# Designing a minibinder against a Thalassotalea STAS/SEC14 domain protein

The binder covered a mostly helical surface of a STAS/SEC14 domain-containing protein from Thalassotalea, where a patch of nonpolar side chains lay among acidic ones. All structures and effects on binding described here came from a prediction model, not from laboratory experiments.

Target sequence: MLYRLSFGYIKKLSENTAEVIVNNNVTFTLEMVEEYETFLQQHYSNKLGILVNKINRYTYTPEAQLCIGSLSNIAAFAIVHYHPFDAKQTNILAHARSVDKLNMKTFDGYQLGRECALNWLKLELQNCHS

Starting binder, 86 residues: GMSANEALAKLKEYAKSQKGLSKDEKMKVLRLAIKGLRALTAGDEEKSLEYFKEANRVYQENSSDKDPPTEEENVEKLLEIVRKAQ

Structure prediction before any mutation:
Amino acid sequence: MLYRLSFGYIKKLSENTAEVIVNNNVTFTLEMVEEYETFLQQHYSNKLGILVNKINRYTYTPEAQLCIGSLSNIAAFAIVHYHPFDAKQTNILAHARSVDKLNMKTFDGYQLGRECALNWLKLELQNCHS
Amino acid sequence: GMSANEALAKLKEYAKSQKGLSKDEKMKVLRLAIKGLRALTAGDEEKSLEYFKEANRVYQENSSDKDPPTEEENVEKLLEIVRKAQ
Repeated sequence: MLYRLSFGYIKKLSENTAEVIVNNNVTFTLEMVEEYETFLQQHYSNKLGILVNKINRYTYTPEAQLCIGSLSNIAAFAIVHYHPFDAKQTNILAHARSVDKLNMKTFDGYQLGRECALNWLKLELQNCHS
Repeated sequence: GMSANEALAKLKEYAKSQKGLSKDEKMKVLRLAIKGLRALTAGDEEKSLEYFKEANRVYQENSSDKDPPTEEENVEKLLEIVRKAQ
């Protein structure tokens, strides 16, 4: 099931996995973080794996960087990159959030990254139950 | 003066220090504190104070802290941080 939000789309891949696609040229704001988290809270009640599929170029405001991905039931973020810009933006976010120890892993979209990312999320979700 | 990024970092530390709150509740406090900072920067002092009081209500309603700070103490800590960023 695909759901349109102000910033792009969320696809419900399973009861424990969501795919997020942000539209091209979006500046992801604190209000979009709130919309995103409200959606996740309404549609998921258990541990959750997030597939961030960076097929488009987008950025975050500083305050959105500090707040994104903070829901306590998010076990892991798998980030699929298609462009060097994506890797730079992911590194900026990881640095800004270094003290939060977000469980993030990046994957090259051109090297079966989406499939690898989904497999990694399955493993991380299994580990959170042990 | 304090830069905007320094103020955001100090608001994050403030939210993390809120004793007896869950991670999600601390993040709600942080978001409200950031909205207070943005309102003050826009010149809306009344709205800024309203956000800080709401952040305190989240704390007071949800915290397991046995000896919580008062509303005045919490709001003054937030005001201290954001005034330095002006």

On the target, Leu30, Pro62, Leu66 and Cys67 supplied the nonpolar surface, while Glu31, Glu34, Glu37, Glu63 and Asp100 supplied negative charge. Ser70 and Ser72 lay in an adjoining loop. The starting binder met this site with its first two helices. Each trial was compared with the parent sequence, meaning the best design up to that point. Swapped residues always belong to the binder.

## 1. Met27 to Trp, Leu30 to Thr, Arg31 to Tyr and Ile34 to Lys

These four swaps in helix 2 gave a much poorer predicted binder, with no reliable placement on the target. In the parent, Met27 and the binder's Leu30 had rested against target Cys67, Ile34 against target Leu30 and Glu63, and Arg31 had formed salt bridges with target Glu34 and Glu37. Nonpolar packing and charge pairing were altered together, so no single swap could be blamed.

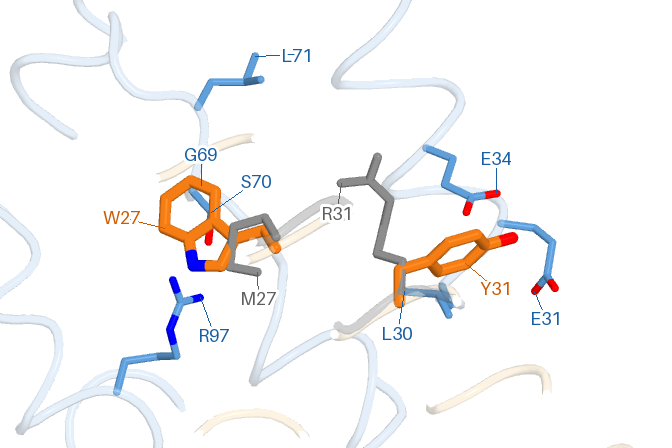
Arg31 to Tyr and Met27 to Trp, laid onto the parent's pose near target Leu30, Glu34 and Ser70, with old side chains gray, new ones orange and target residues blue. Here and below, any dashes link polar atoms that lie close in one sampled model; some don't hold up in repeat predictions, and the text doesn't count them.

## 2. Lys23 to Ser

Swapping Lys23 for Ser left predicted binding about the same. The lysine, in helix 2, had leaned on target Ser70, whereas the short serine only grazed Ser72. That loop contact apparently contributed little, and the parent sequence was kept.

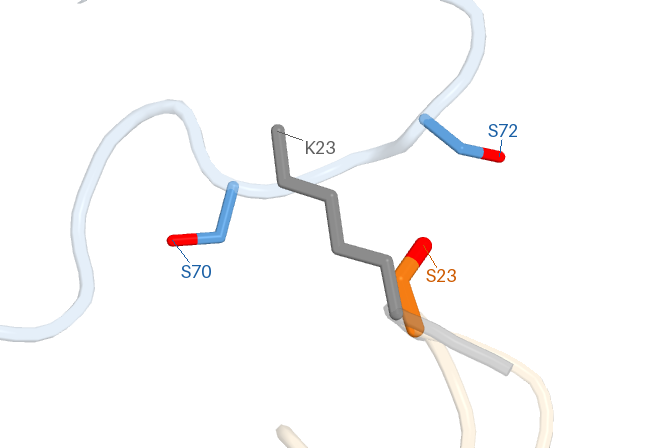
Lys23 to Ser beside target Ser70 and Ser72.

## 3. Ser3 to Thr and Ile81 to Val

The predicted effect of Ser3 to Thr with Ile81 to Val was neutral. Neither position, one in the opening loop and the other in helix 4, touched the target consistently before or after. These conservative swaps were not carried forward.

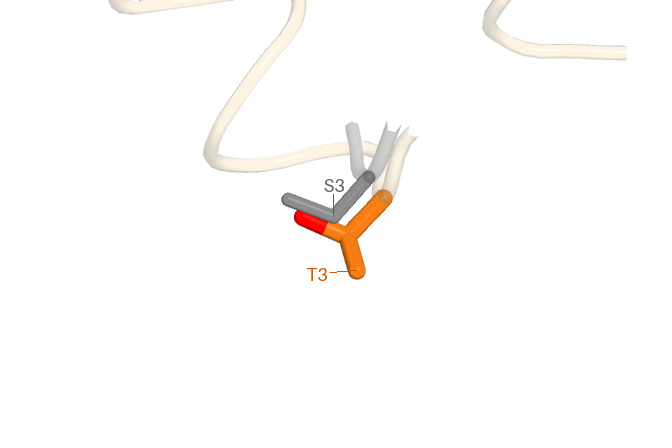
Ser3 to Thr, with no target residue close enough to be drawn.

## 4. Leu8 to Val

Leu8 to Val had a strongly negative predicted effect, and the model could no longer settle on a bound arrangement. From helix 1, the leucine had nestled against target Pro62 and Glu63. Valine is also nonpolar, but it is shorter and branches next to the backbone, so it may have fallen short of that surface or suited the helix less well.

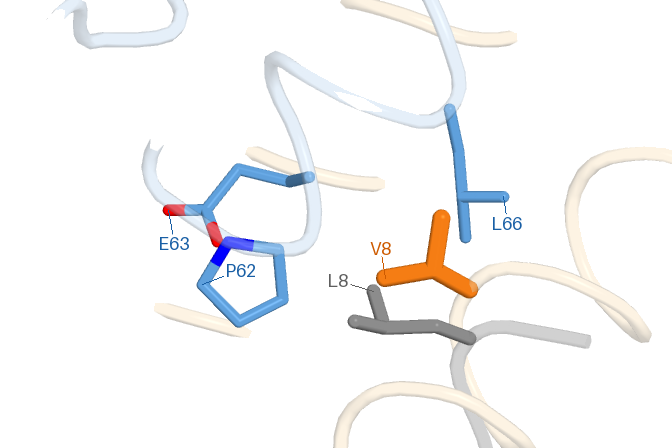
Leu8 to Val near target Pro62, Glu63 and Leu66.

## 5. Lys12 to Glu, Asp24 to Glu, Leu37 to Val and Pro69 to Val

With these four swaps, the design was a poorer predicted binder and its docking was uncertain. Lys12 had hydrogen-bonded to the backbone of target Leu66 and paired with Asp100, despite lying near the positive Arg97. Asp24 had hydrogen-bonded to target Ser72, while Leu37 and Pro69 had no steady target contact. Reversing the charge facing Asp100 was a plausible cause, though it was not tested alone.

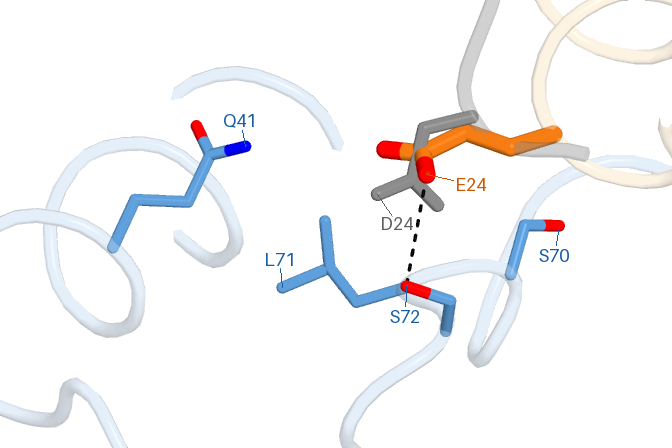
Asp24 to Glu near target Gln41, Ser70, Leu71 and Ser72.

## 6. Leu8 to His

Histidine in place of Leu8 made a poorer predicted binder, without a dependable pose. A flat, polar ring had replaced the side chain lying against target Pro62 and Glu63. Taken with the valine result, this suggested that the spot needed both leucine's shape and its nonpolar character.

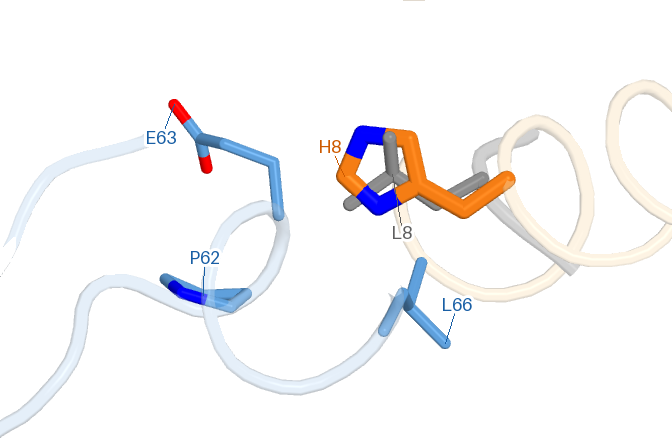
Leu8 to His beside target Pro62, Glu63 and Leu66.

## 7. Asp24 to Gln and Ile34 to Val

For Asp24 to Gln combined with Ile34 to Val, the predicted effect was negative, and the binder's position became uncertain. Glutamine lengthened and neutralized the residue that had bonded to the side chain and backbone of target Ser72. Valine trimmed a carbon from the residue touching target Leu30 and Glu63. Either could have loosened the fit.

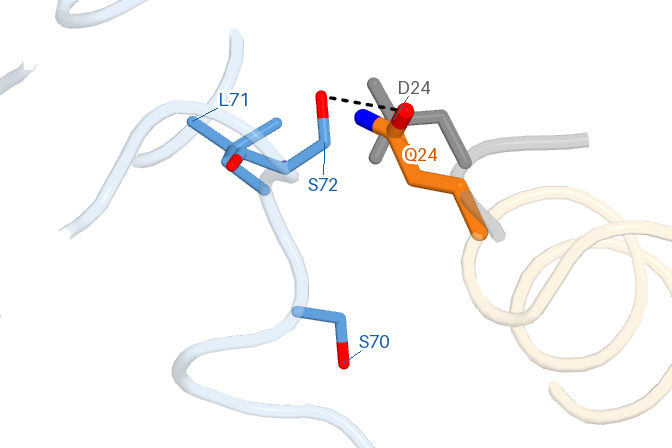
Asp24 to Gln next to target Ser70, Leu71 and Ser72.

## 8. Asn5 to Arg, Leu8 to Phe, Leu30 to Ser and Arg38 to Ala

This set produced a far poorer predicted binder that the model could not dock convincingly. Asn5 had only brushed target Pro62, but the other residues had clearer roles. Leu8 had covered Pro62 and Glu63, the binder's Leu30 had met Cys67, and Arg38 had paired with Glu31 and Glu63. Alanine cannot form such salt bridges and serine offers little nonpolar surface, so several losses may have added up.

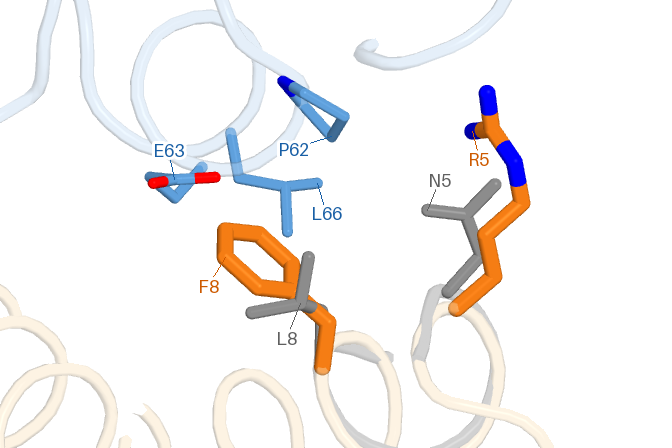
Leu8 to Phe and Asn5 to Arg, laid onto the parent's pose near target Pro62, Glu63 and Leu66.

## 9. Leu8 to Met, Lys23 to Glu, Met27 to Glu and Lys35 to Tyr

The predicted effect of these swaps was strongly negative, and no trustworthy complex emerged. Besides altering the sensitive Leu8, they put acids where Lys23 had met target Ser70 and Met27 had met Cys67 and Ser70. Tyrosine also removed the charge that Lys35 had offered to target Glu34. A more negative binder probably suited this acidic surface badly.

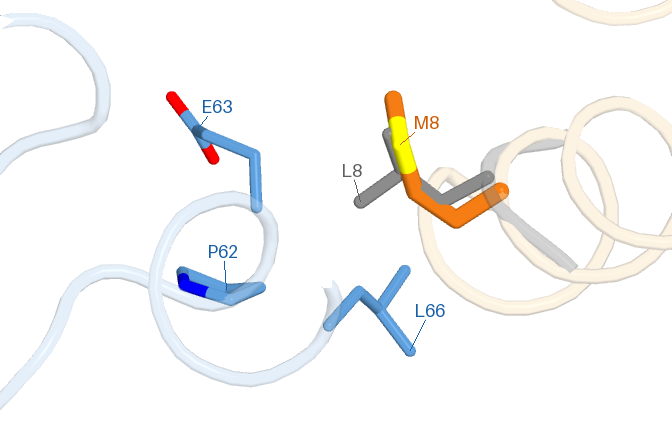
Leu8 to Met, laid onto the parent's pose beside target Pro62, Glu63 and Leu66.

## 10. Ile34 to Lys

On its own, Ile34 to Lys yielded a much poorer predicted binder with no well-defined pose. Isoleucine had fitted against target Leu30 and Glu63. Lysine might seem a natural partner for that glutamate, but the result suggested that this position needed nonpolar packing, since burying a charge means stripping away its water. This swap alone could have accounted for the drop in trial 1.

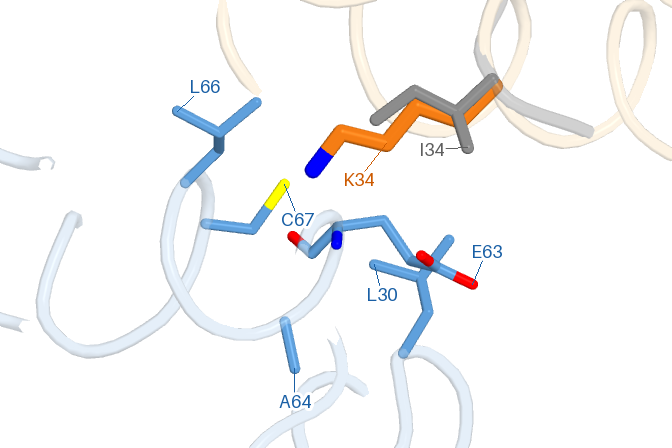
Ile34 to Lys, laid onto the parent's pose among target Leu30, Glu63, Leu66 and Cys67.

## 11. Leu30 to Phe and Lys35 to Arg

Leu30 to Phe together with Lys35 to Arg gave a much better predicted binder, which became the parent sequence. The leucine had touched target Cys67, and the larger phenylalanine reached Leu66 as well. Arg35 kept the lysine's contact with target Leu30 and its salt bridge to Glu34, and added one to Glu31, as arginine's broad charged tip allows. Both swaps plausibly helped, but their shares could not be separated.

Elsewhere, Arg31 gained contact with target Cys67, while Lys23 slipped from Ser70 and Asp24 lost its hydrogen bonds to Ser72. Those loop contacts thus appeared dispensable in this design.

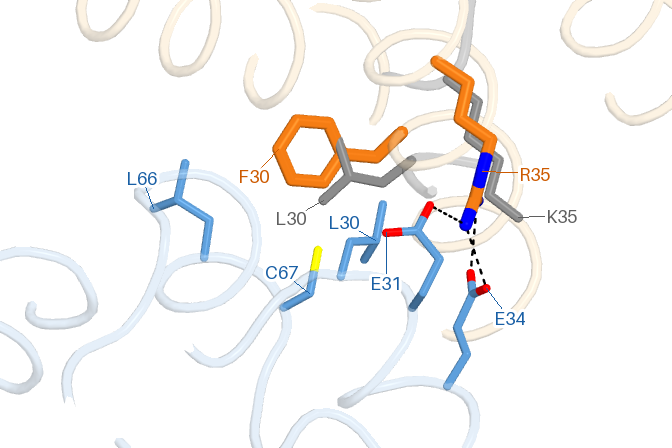
Lys35 to Arg and Leu30 to Phe with target Leu30, Glu31, Glu34, Leu66 and Cys67.

## 12. Met2 to Leu

Changing Met2 to Leu made no appreciable difference to predicted binding. Neither side chain engaged the target steadily from the opening loop, and the parent sequence stayed as it was.

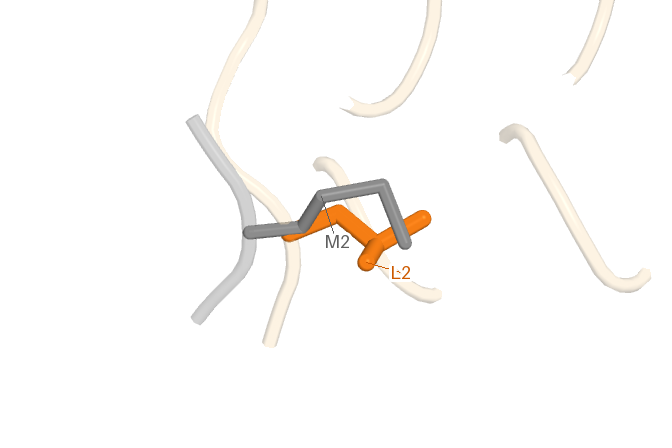
Met2 to Leu, with no target residue near enough to be shown.

## 13. Leu8 to Met, Lys23 to Pro, Phe30 to Met and Arg35 to Tyr

A far poorer predicted binder resulted from these four swaps, and its placement was unresolved. Methionine replaced both Leu8, by target Pro62, and the Phe30 ring over Leu66 and Cys67. Tyrosine could not reproduce the salt bridges from Arg35 to target Glu31 and Glu34. Lys23 had hardly reached the target, but proline may have disturbed helix 2.

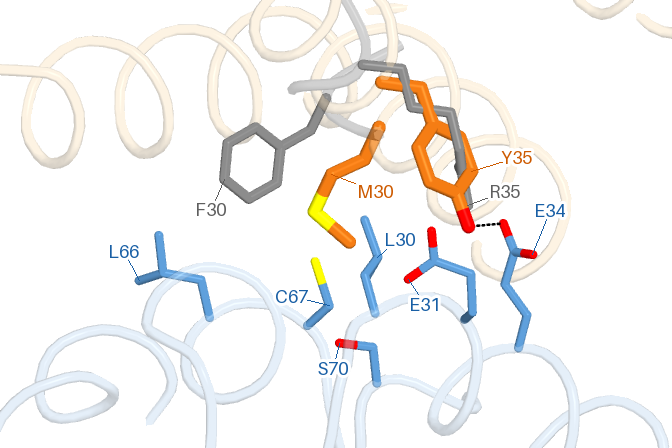
Arg35 to Tyr and Phe30 to Met near target Glu31, Glu34, Leu66 and Cys67.

## 14. Asn74 to Leu

The predicted effect of Asn74 to Leu was positive, and the swap entered the parent sequence. This helix 4 position had no steady target contact in either form, yet in helix 1 Asn5 settled against target Pro62 and Lys16 gained a salt bridge with Asp100. Leucine favors helices more than asparagine does and may have steadied the fold, although the contacts did not establish a mechanism.

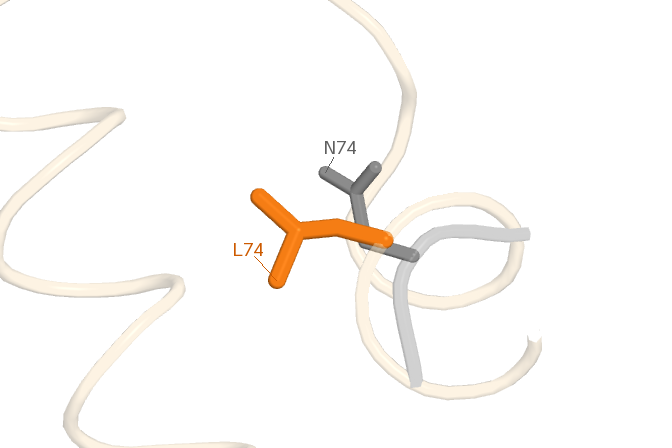
Asn74 to Leu, with no target residue within drawing range.

## 15. Leu8 to Met, Lys16 to Tyr, Phe30 to Tyr and Arg38 to Gln

Together these swaps had a large negative predicted effect and left the binding mode unclear. They removed the charges that Lys16 had presented to target Asp100 and Arg38 to Glu31. They also changed Leu8 and added a hydroxyl to the ring lying on target Leu66 and Cys67. Methionine at position 8 was never tried alone, so its own cost remained unknown.

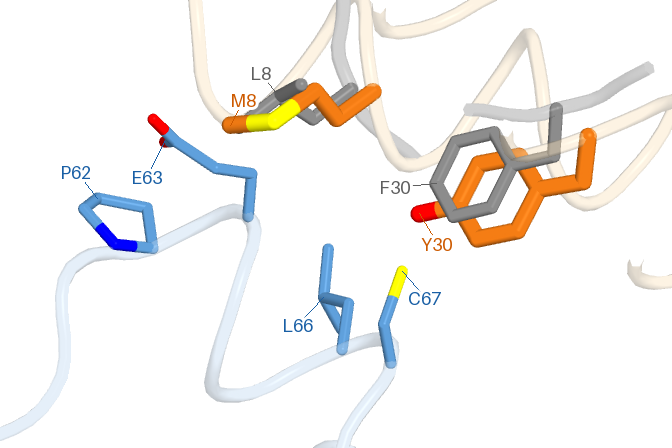
Leu8 to Met and Phe30 to Tyr beside target Pro62, Glu63, Leu66 and Cys67.

## 16. Met2 to Leu, Ala9 to Phe, Val29 to Ile and Pro69 to Val

This combination was a better predicted binder, and all four swaps were carried forward. Phe9 lightly touched target Leu66, where alanine had made no steady contact, and the other three positions stayed off the interface. Arg38 also regained its salt bridge with target Glu63. Met2 to Leu had been neutral by itself, which pointed toward the other swaps, perhaps acting through the binder's internal packing, but singled out none.

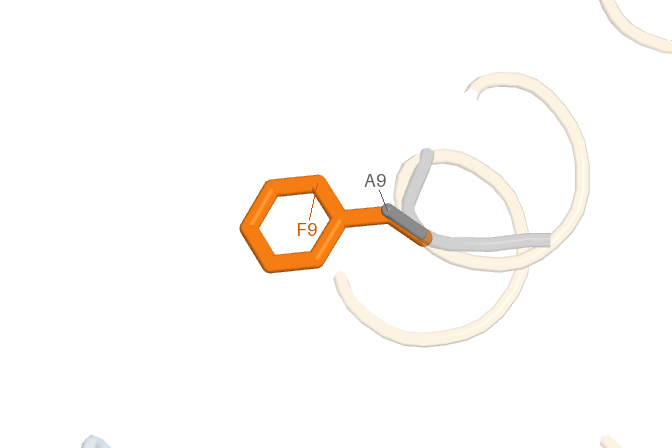
Ala9 to Phe, with no target residue close enough to be drawn.

## 17. Lys12 to Glu and Arg38 to Leu

Lys12 to Glu with Arg38 to Leu made a much poorer predicted binder. Glu12 lost the lysine's hydrogen bond and packing with target Leu66, and faced Asp100 with a like charge instead of a salt bridge. Any relief from removing a positive charge near target Arg97 evidently did not compensate. Leu38 merely skimmed target Glu63, where arginine had paired with it and with Glu31, and Ile34 lost contact with target Leu30. Both swaps worked against charge complementarity, the likely reason for the decline.

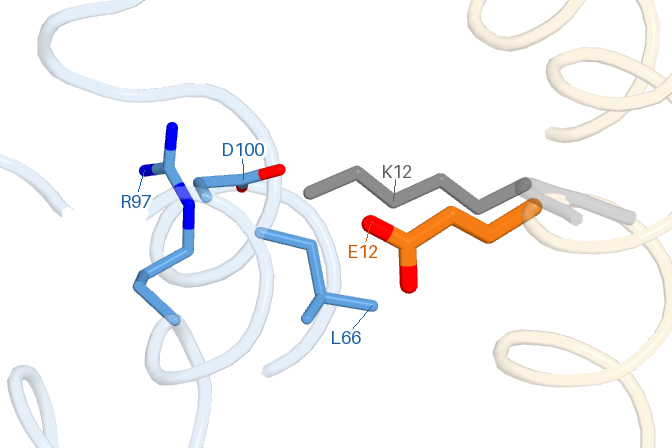
Lys12 to Glu near target Leu66, Arg97 and Asp100.

## 18. Arg31 to Leu and Ile34 to Tyr

For Arg31 to Leu plus Ile34 to Tyr, the predicted effect was strongly negative, with no credible docking. Arg31 had lain along target Leu30 and Cys67 while pairing with Glu37, a double role that leucine cannot fill. Tyrosine may also have been too bulky for the space Ile34 had occupied between target Leu30 and Glu63.

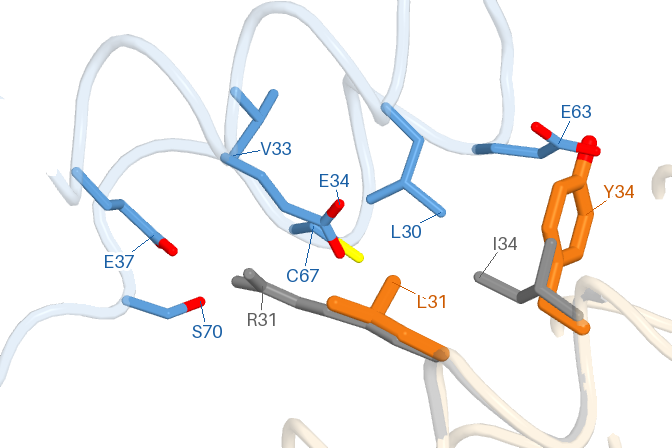
Arg31 to Leu and Ile34 to Tyr, laid onto the parent's pose near target Leu30, Glu34, Glu37, Glu63 and Cys67.

## The final design and what the predictions favor

The best design came from trial 16 and was a far better predicted binder than the start, with a confidently modelled interface. It carried Leu2, Phe9, Ile29, Phe30, Arg35, Val69 and Leu74.

Final sequence: GLSANEALFKLKEYAKSQKGLSKDEKMKIFRLAIRGLRALTAGDEEKSLEYFKEANRVYQENSSDKDPVTEEELVEKLLEIVRKAQ

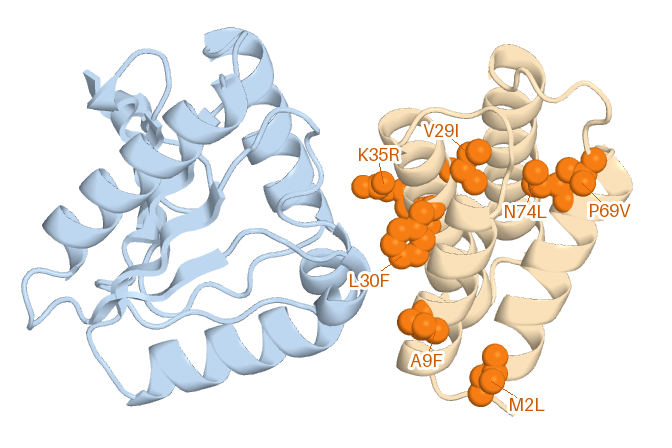
The final complex, with the target pale blue, the binder pale orange and side chains that differ from the start as orange spheres.

The predictions favor a closely fitted nonpolar center. Single swaps supported this most clearly for the binder's Leu8, against target Pro62 and Glu63, and Ile34, against target Leu30 and Glu63. Phe30 over target Leu66 and Cys67 and Met27 against Cys67 and Ser70 completed the patch, although neither position was changed alone.

Around that center, the predictions favor long, positive side chains: Lys12 and Lys16 toward target Asp100, Arg31 toward Glu37, Arg35 toward Glu31 and Glu34, and Arg38 toward Glu31 and Glu63. That evidence came from modelled contacts and combined swaps. Contacts with target Ser72 seemed optional, and positions off the interface were sometimes worth changing.

The predictions argue against a shorter or polar residue at binder position 8, a positive charge at position 34, and replacing the surrounding basic residues with acidic or uncharged ones.